The target is a HigA2-like helix-turn-helix domain-containing protein from Pseudomonadota.

Target sequence: MIEIEEGSKNVYADLGMADAGDMILKAQLVTKIGELIERRKWSKPQVADALDIPQSELSHILCGHFRSMSKAKMLDYLTKLEET

Starting antibody Fv, with heavy (H:) and light (L:) chains each numbered sequentially: VH: EVQLQESGPSLVKPSQTLSLTCSVTGDSVPKRLWSWIRKFPGNKLEYMGYITLIGYTFYHPSLKSRISITRDTSKNQHYLQLSSVTTEDTATYYCANTARGYWGEGTLVTVSA VL: DIVLTQSPATLSVTPGDSVSLSCRASQSVLLFLHWYQQKSHESPRLLIKYEYYLQSGIPSRFSGSGSGTDFTLSINSVETEDFGMYFCQQSMTFPYTFGGGTKLEIK

Predicted complex (target, then binder):
Amino acid sequence: MIEIEEGSKNVYADLGMADAGDMILKAQLVTKIGELIERRKWSKPQVADALDIPQSELSHILCGHFRSMSKAKMLDYLTKLEET
Amino acid sequence: EVQLQESGPSLVKPSQTLSLTCSVTGDSVPKRLWSWIRKFPGNKLEYMGYITLIGYTFYHPSLKSRISITRDTSKNQHYLQLSSVTTEDTATYYCANTARGYWGEGTLVTVSA
Amino acid sequence: DIVLTQSPATLSVTPGDSVSLSCRASQSVLLFLHWYQQKSHESPRLLIKYEYYLQSGIPSRFSGSGSGTDFTLSINSVETEDFGMYFCQQSMTFPYTFGGGTKLEIK
Repeated sequence: MIEIEEGSKNVYADLGMADAGDMILKAQLVTKIGELIERRKWSKPQVADALDIPQSELSHILCGHFRSMSKAKMLDYLTKLEET
Repeated sequence: EVQLQESGPSLVKPSQTLSLTCSVTGDSVPKRLWSWIRKFPGNKLEYMGYITLIGYTFYHPSLKSRISITRDTSKNQHYLQLSSVTTEDTATYYCANTARGYWGEGTLVTVSA
Repeated sequence: DIVLTQSPATLSVTPGDSVSLSCRASQSVLLFLHWYQQKSHESPRLLIKYEYYLQSGIPSRFSGSGSGTDFTLSINSVETEDFGMYFCQQSMTFPYTFGGGTKLEIK
């Protein structure tokens, strides 16, 4: 399991975070990225190549470190994955 | 500029196999996901399935027993085969990469005795 | 399968009118809802991706919004070239599905 399931709850609001709504959407987008990778049986090197990023950066994002990453960037990644 | 072009017969008899070719220019077939979509009379669209860059295929459950999507990287083409067709398979067939908004011109295939 | 229900089936307007087209999903598709235009004898044309991202070359009079299950395509001041069919499509869950379409026609 690459990431924590964040589902329909906003744990970030429960912790009083100022950007809670933004964070739950980002968590949902990262979950979708993970599901796409698993369904299509991609390896981390294949995904990193498709996204044109280092494998270490991919692992960082999938482990839940995506707060500074914009939604637009996440959707750009999803586009690249959905076209390959 | 990426261009997709469908080719194949416009008339197919019931029980035969429908075979279509998508020729791609301006992009590399083995680097992308390629899909087939059809539009029935009455404007209903159905996403039939796709083949990924590593060659895995995913098919609409209602077509799973009759559909095959393949590719030939040396010709930069991908293909649709739909076996055991009936008149209900009459539709305009498109090859596409929907994530990038690339669509072929579409080809009408009529299934008739 | 996720069912996308588009309404109205037909929308008759005069150029210059502003319109909204509805697409409702049978379950949440998050932002994975896309809008296409298809004119007679043409291929589908991607207008909006991921609910509200306007595609390159598409006029700014088109916009999209949504709530995960209820989505709207808006056209501010319809022009004569806008008449045709409009389809929504979801990419949240395979098999990917299309709505039944809305025909935008003159008057």

All structures and binding changes described here are a computational model's predictions, not experimental observations.

## Candidate 1: CDR-H2 and CDR-L1

What happens when H:L53S+L:L31I is made in the starting design?

Result: The predicted effect is positive, and this becomes the parent, the design that later candidates build on and are compared with. H:Ser53 gives up the leucine's packing on target Trp42 but adds a hydrogen bond to the backbone of target Thr84. L:Ile31 extends a contact with target Leu25 to Leu29 and Leu75, a natural setting for a branched hydrocarbon. Either substitution, or both, could be responsible.

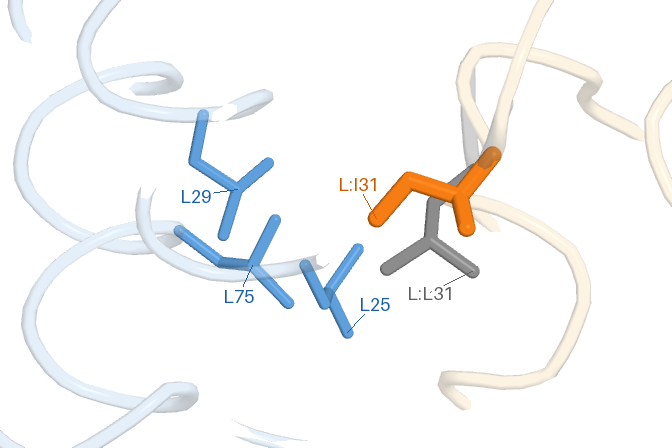
L:L31I is shown with target Leu25, Leu29 and Leu75, the old side chain in gray, the new in orange and the target's residues in blue. In every panel, a dashed line is a polar contact in that particular model; the text counts only contacts that most of the models share.

## Candidate 2: H:Ala99

Does H:A99R suit a CDR-H3 position beside acidic residues?

Result: Predicted binding is essentially unchanged, so the parent stays. The alanine packs against target Glu82 and Glu83, whereas the arginine only grazes Glu82 and forms no salt bridge. Nearby backbone hydrogen bonds also rearrange. Placing opposite charges near each other does not ensure that they pair.

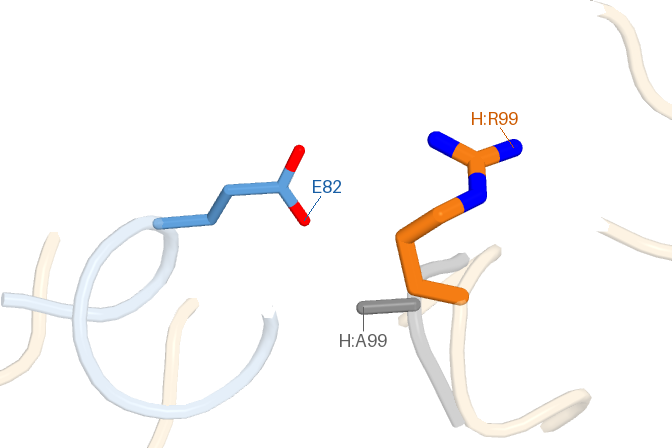
H:A99R is shown with target Glu82, the old binder overlaid on the new pose.

## Candidate 3: Two CDR-H3 positions

How does the design respond to H:N97W+H:R100V?

Result: The predicted effect is strongly negative, and the pair is dropped. In the parent, H:Asn97 hydrogen-bonds to the backbone of target Glu83, and H:Arg100 forms a salt bridge with its side chain. The candidate yields no reliable model of the complex, so its contacts are unknown. Lost polar partners or tryptophan's bulk could be the cause.

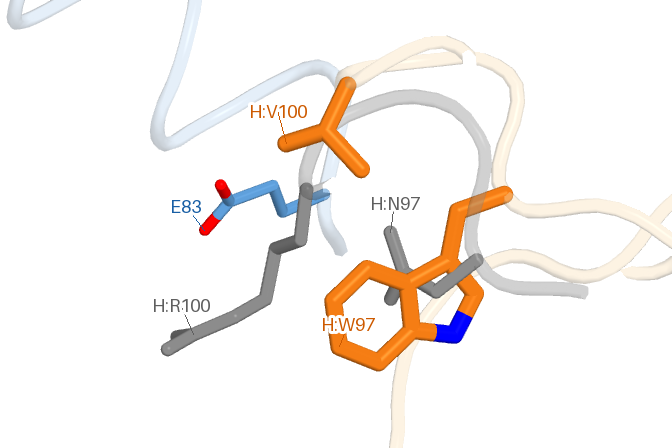
H:N97W+H:R100V is shown with target Glu83.

## Candidate 4: H:Thr52

What does a negative charge do in CDR-H2, with H:T52D?

Result: This has a positive predicted effect and is carried forward. The threonine merely rests against target Arg40. The aspartate forms a salt bridge with it, and also packs on and hydrogen-bonds to target Trp42. A carboxylate can pair with both the arginine's charge and the indole NH, which probably explains the gain. H:Tyr50 and L:Phe94 also pick up contacts with target Arg39.

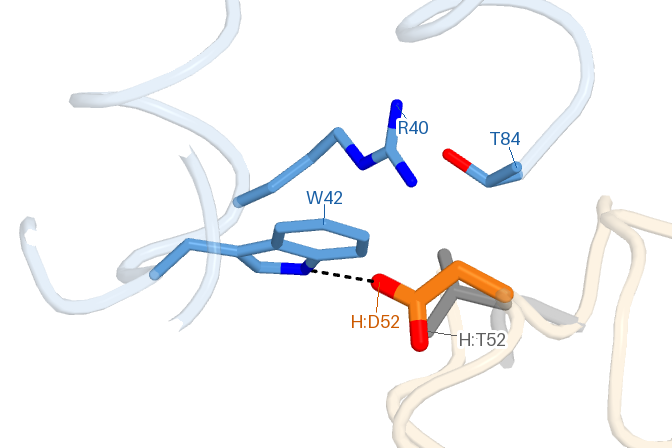
H:T52D is shown with target Arg40, Trp42 and Thr84.

## Candidate 5: H:Leu33

What follows when H:L33G removes a CDR-H1 side chain?

Result: The effect on predicted binding is negative, and the leucine stays. Glycine keeps the backbone hydrogen bond to target Glu83 but loses the packing on Glu83 and Thr84. The salt bridge from H:Asp52 to target Arg40 also disappears, suggesting that the leucine helps hold neighbouring contacts in place.

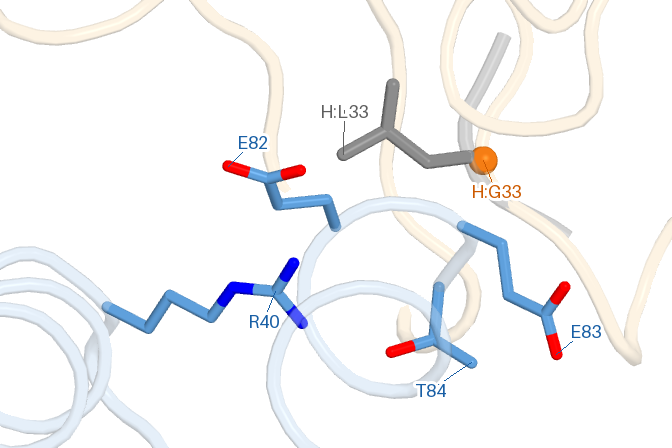
H:L33G is shown with target Arg40, Glu82, Glu83 and Thr84.

## Candidate 6: CDR-H3 and CDR-L3

Where does H:R100N+L:Y96D leave the design?

Result: The predicted effect is neutral, and the parent is kept. H:Asn100 replaces the salt bridge to target Glu83 with a hydrogen bond and still packs there. L:Asp96 loses the tyrosine's hydrogen bond to target Arg39 and finds no lasting partner. Neither original interaction looks indispensable, though the two substitutions could offset each other.

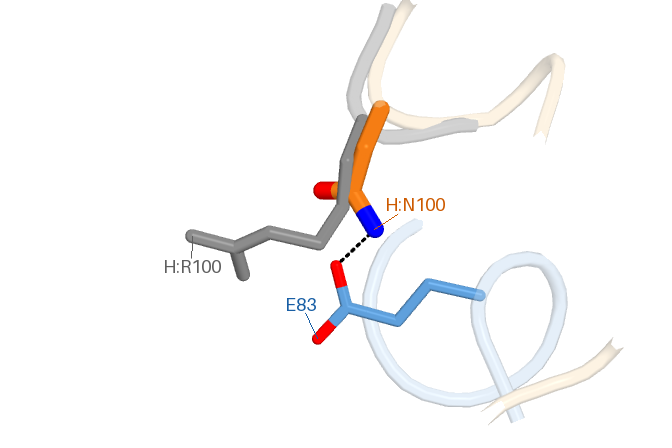
H:R100N is shown with target Glu83.

## Candidate 7: CDR-H2 and CDR-H3

What comes of H:Y50Q+H:R100Y?

Result: Here the predicted effect is negative, so neither is adopted. H:Gln50 loses the tyrosine's hydrogen bond to target Arg39 and makes no stable contact. H:Tyr100 trades the salt bridge to target Glu83 for a hydrogen bond, much as asparagine does. That resemblance casts suspicion on H:Y50Q, but neither substitution is tested alone.

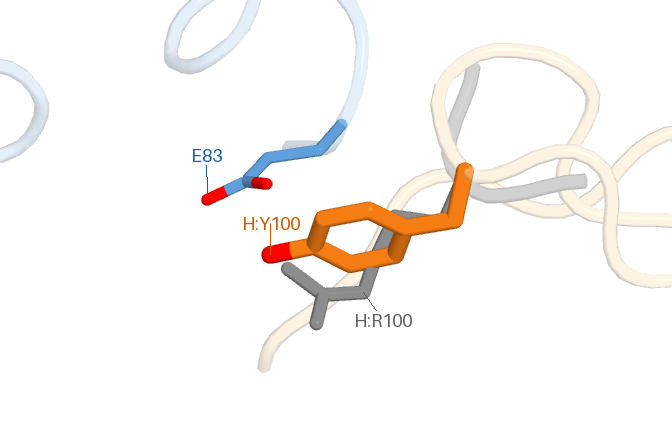
H:R100Y is shown with target Glu83.

## Candidate 8: L:Met92

How does a positive charge fare in CDR-L3, with L:M92R?

Result: No real change is predicted, and methionine remains. Both residues hydrogen-bond through their backbone to target Lys32. The arginine adds a salt bridge to target Glu35 but sits near the like charge of Lys32, while H:Tyr50 and L:Tyr96 lose their hydrogen bonds to target Arg39. Gains and costs plausibly cancel.

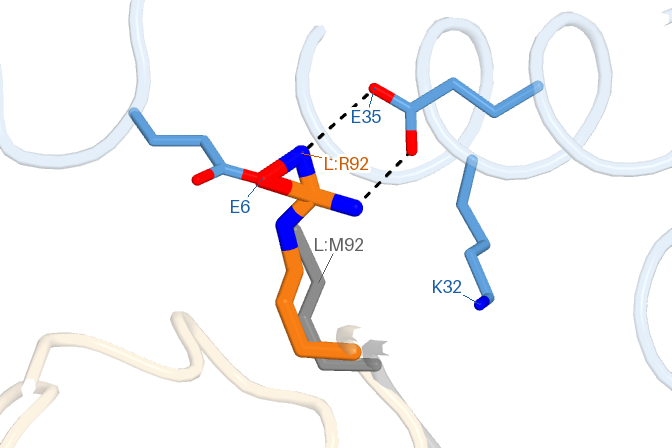
L:M92R is shown with target Glu6, Lys32 and Glu35.

## Candidate 9: L:Phe32

What happens when L:F32L replaces a CDR-L1 ring with a smaller side chain?

Result: The predicted effect is positive, giving a new parent. Phenylalanine packs against target Leu29, Lys32 and Leu78, and leucine against Lys32 alone, so local contacts do not explain the gain. The smaller residue may let the antibody settle differently: H:Asp52 now packs on target Arg40, and L:Tyr96 takes over from L:Tyr50 in hydrogen-bonding to target Glu82.

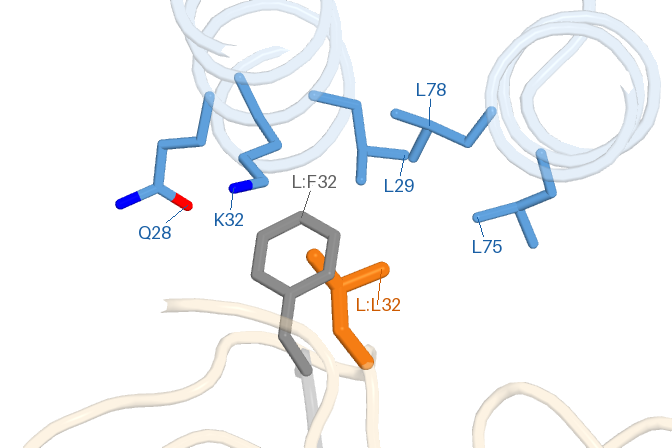
L:F32L is shown with target Gln28, Leu29, Lys32, Leu75 and Leu78.

## Candidate 10: L:Leu30

What about adding a ring to the same loop, with L:L30F?

Result: The model predicts a neutral effect, leaving the parent in place. Leucine touches target Gln28, and phenylalanine reaches Leu25 and Leu29 as well. However, L:Ile31 loses target Leu75, and H:Tyr50 and H:Asp52 stop packing on target Arg40. The ring seems to redistribute contact without improving the overall fit.

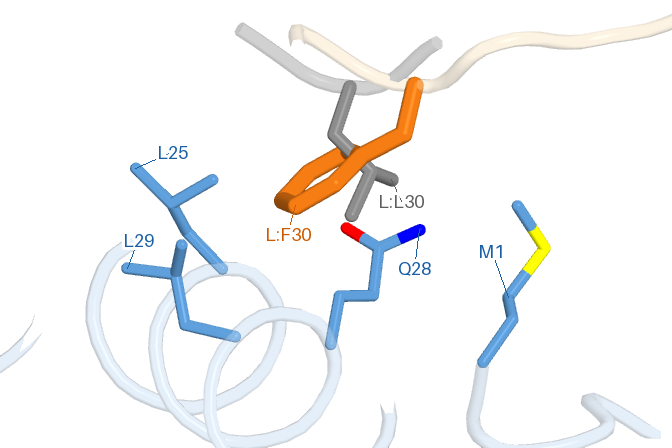
L:L30F is shown with target Met1, Leu25, Gln28 and Leu29.

## Candidate 11: L:Phe94

Does the hydroxyl added by L:F94Y matter in CDR-L3?

Result: Predicted binding stays about level, and the substitution is not kept. Phenylalanine lies against target Arg39, while tyrosine just brushes target Leu36 and gains no hydrogen bond. H:Phe58 also loses its packing on target Arg39 and Arg40, so some of the aromatic contact here appears dispensable.

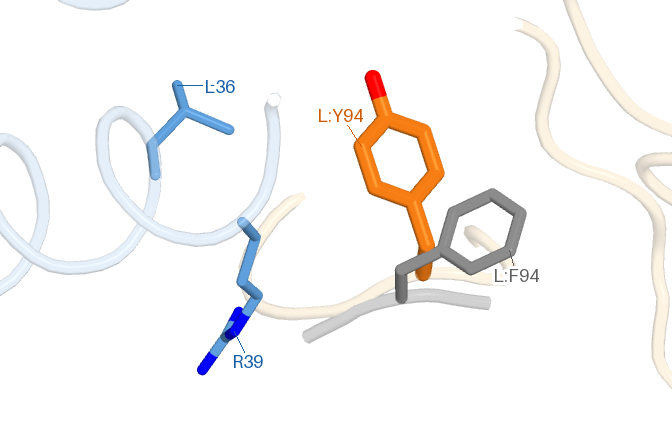
L:F94Y is shown with target Leu36 and Arg39.

## Candidate 12: L:Ile31

How does CDR-L1 respond to L:I31P?

Result: A negative effect is predicted, so isoleucine stays. Proline keeps the contact with target Leu25 but exchanges Leu75 for Leu29. L:Leu30 leaves target Gln28, and the salt bridge from H:Asp52 to target Arg40 is lost. Proline is nonpolar too, but its constrained backbone may shift how the whole antibody sits.

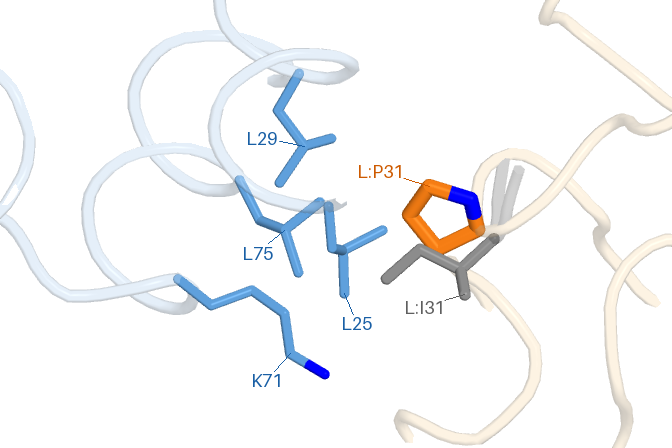
L:I31P is shown with target Leu25, Leu29, Lys71 and Leu75.

## Candidate 13: H:Arg32

What does H:R32H do in CDR-H1?

Result: Its predicted effect is negative, and the parent is retained. Arginine forms a salt bridge with target Glu83, whereas histidine makes only glancing contact with Glu83 and Thr84. Shorter and mostly uncharged at neutral pH, it probably cannot replace that pairing. H:Tyr50 and H:Phe58 also lose their packing on target Arg40.

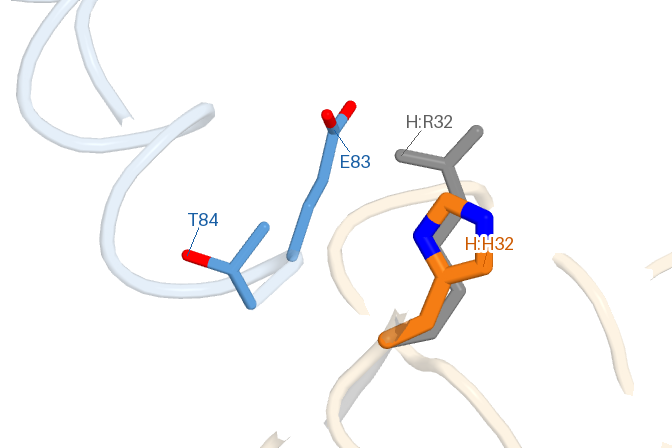
H:R32H is shown with target Glu83 and Thr84.

## Candidate 14: H:Ile54

How does a polar residue fare in CDR-H2, with H:I54N?

Result: The predicted effect is negligible, so the parent stands. Isoleucine packs against target Trp42 and Gln46. Asparagine keeps the Trp42 contact and hydrogen-bonds to Gln46, apparently an even trade, perhaps because both amides can already bond with water.

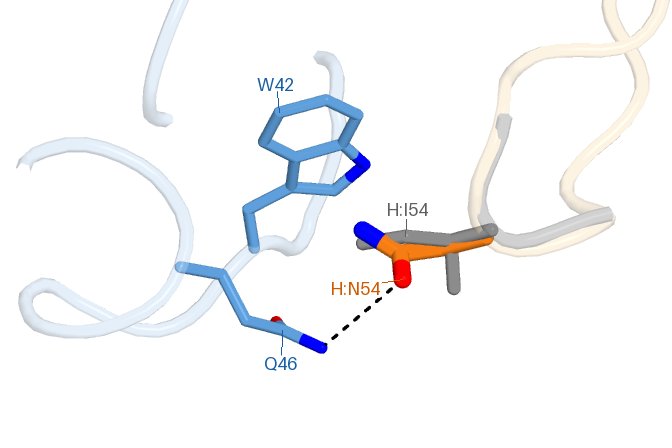
H:I54N is shown with target Trp42 and Gln46.

## Candidate 15: H:Leu33

What changes when H:L33H puts a polar ring in CDR-H1?

Result: The prediction is for a negative effect, and leucine is retained. Histidine preserves the leucine's contacts with target Glu83 and Thr84 and adds a hydrogen bond to the backbone of Glu82. Yet, as with glycine, the salt bridge between H:Asp52 and target Arg40 breaks. Leucine's shape may matter for supporting that neighbouring pair.

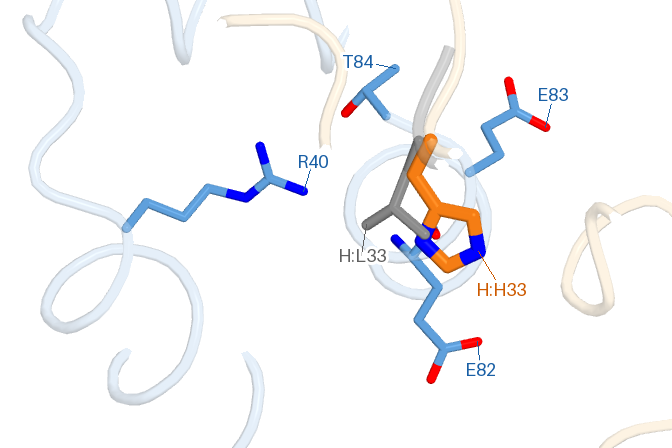
H:L33H is shown with target Arg40, Glu82, Glu83 and Thr84.

## Candidate 16: H:Ile54

Does an aromatic side chain make a difference, with H:I54Y?

Result: Again the predicted effect at this position is neutral, and isoleucine remains. Tyrosine packs against the same target residues, Trp42 and Gln46, while H:Phe58 loses contact with target Arg40. Aliphatic, amide and aromatic residues all reach Trp42 and fare alike, suggesting a permissive site.

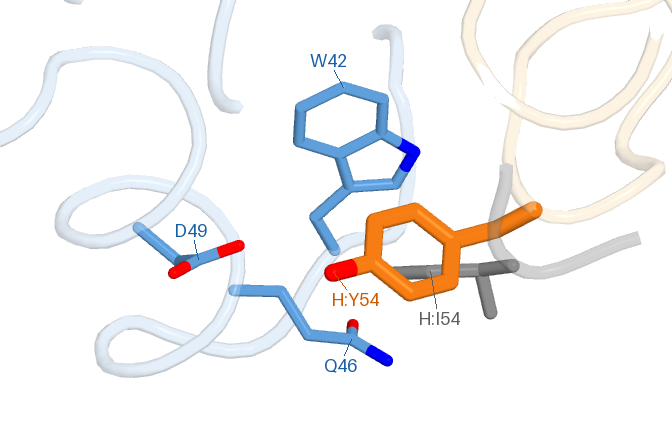
H:I54Y is shown with target Trp42, Gln46 and Asp49.

## Candidate 17: H:Phe58

What is the effect of H:F58L in CDR-H2?

Result: Little changes in predicted binding, and the parent carries on. Phenylalanine spans target Arg39 and Arg40, while leucine touches only Arg39. Aromatic rings often pack well against arginine, but this ring's contact with Arg40 seems to contribute little.

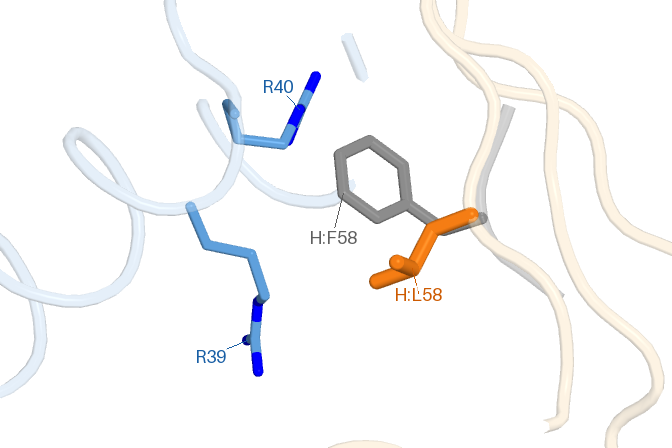
H:F58L is shown with target Arg39 and Arg40.

## Candidate 18: H:Arg32

What happens when H:R32G removes this CDR-H1 side chain?

Result: The predicted effect is large and negative, so arginine stays. The salt bridge to target Glu83 is gone. H:Gly32 takes over the backbone hydrogen bond to Glu83 from H:Leu33, which moves off target Thr84 and onto Glu82. Histidine also loses the salt bridge; the greater cost with glycine may reflect this slippage of the loop.

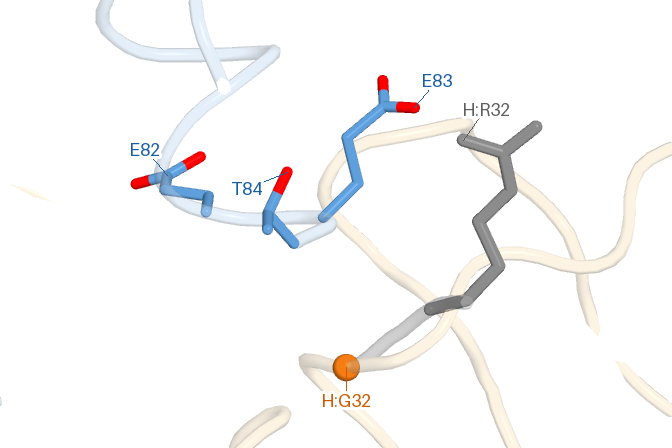
H:R32G is shown with target Glu82, Glu83 and Thr84.

## What the target wants

The best design overall is candidate 9, carrying H:T52D+H:L53S+L:L31I+L:F32L. Its predicted binding is far better than the starting design's, and its interface is modelled with confidence.

Final sequence: VH: EVQLQESGPSLVKPSQTLSLTCSVTGDSVPKRLWSWIRKFPGNKLEYMGYIDSIGYTFYHPSLKSRISITRDTSKNQHYLQLSSVTTEDTATYYCANTARGYWGEGTLVTVSA VL: DIVLTQSPATLSVTPGDSVSLSCRASQSVLILLHWYQQKSHESPRLLIKYEYYLQSGIPSRFSGSGSGTDFTLSINSVETEDFGMYFCQQSMTFPYTFGGGTKLEIK

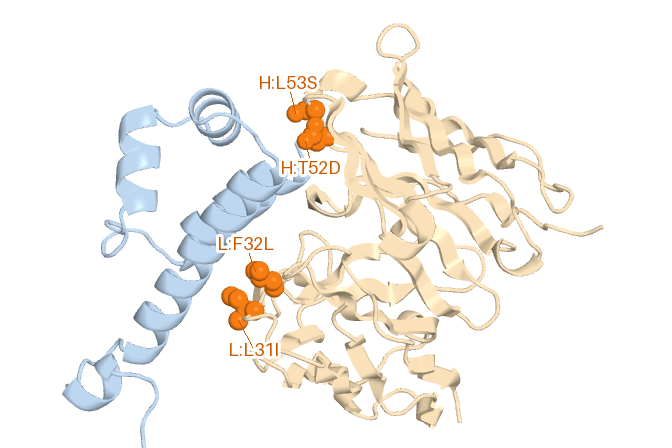
The whole final complex is shown with the target in pale blue, the binder in pale orange and the side chains that differ from the start as orange spheres.

The predictions favor complementary charges at two sites. Target Glu83 calls for the long, positive H:Arg32, accompanied by H:Asn97 and H:Arg100, although asparagine at H:100 is tolerated in the pair tested. Target Arg40 and Trp42 call for the short, acidic H:Asp52. H:Leu33 appears to support both sites, and the small, polar H:Ser53 hydrogen-bonds to target Thr84.

On the light chain, the predictions favor medium-sized aliphatic residues: L:Ile31 against target Leu25 and Leu75, and L:Leu32 against target Lys32. L:Lys49 and L:Tyr50 supply hydrogen bonds to target Thr79, though neither is varied. Positions H:54, H:58, H:99, L:30, L:92 and L:94 accept the alternatives tried without a predicted gain.

The predictions argue against histidine or glycine at H:32 and H:33, proline at L:31, and the pairs H:N97W+H:R100V and H:Y50Q+H:R100Y. They favor preserving the salt bridges made by H:Arg32 and H:Asp52 over adding contacts that disturb them.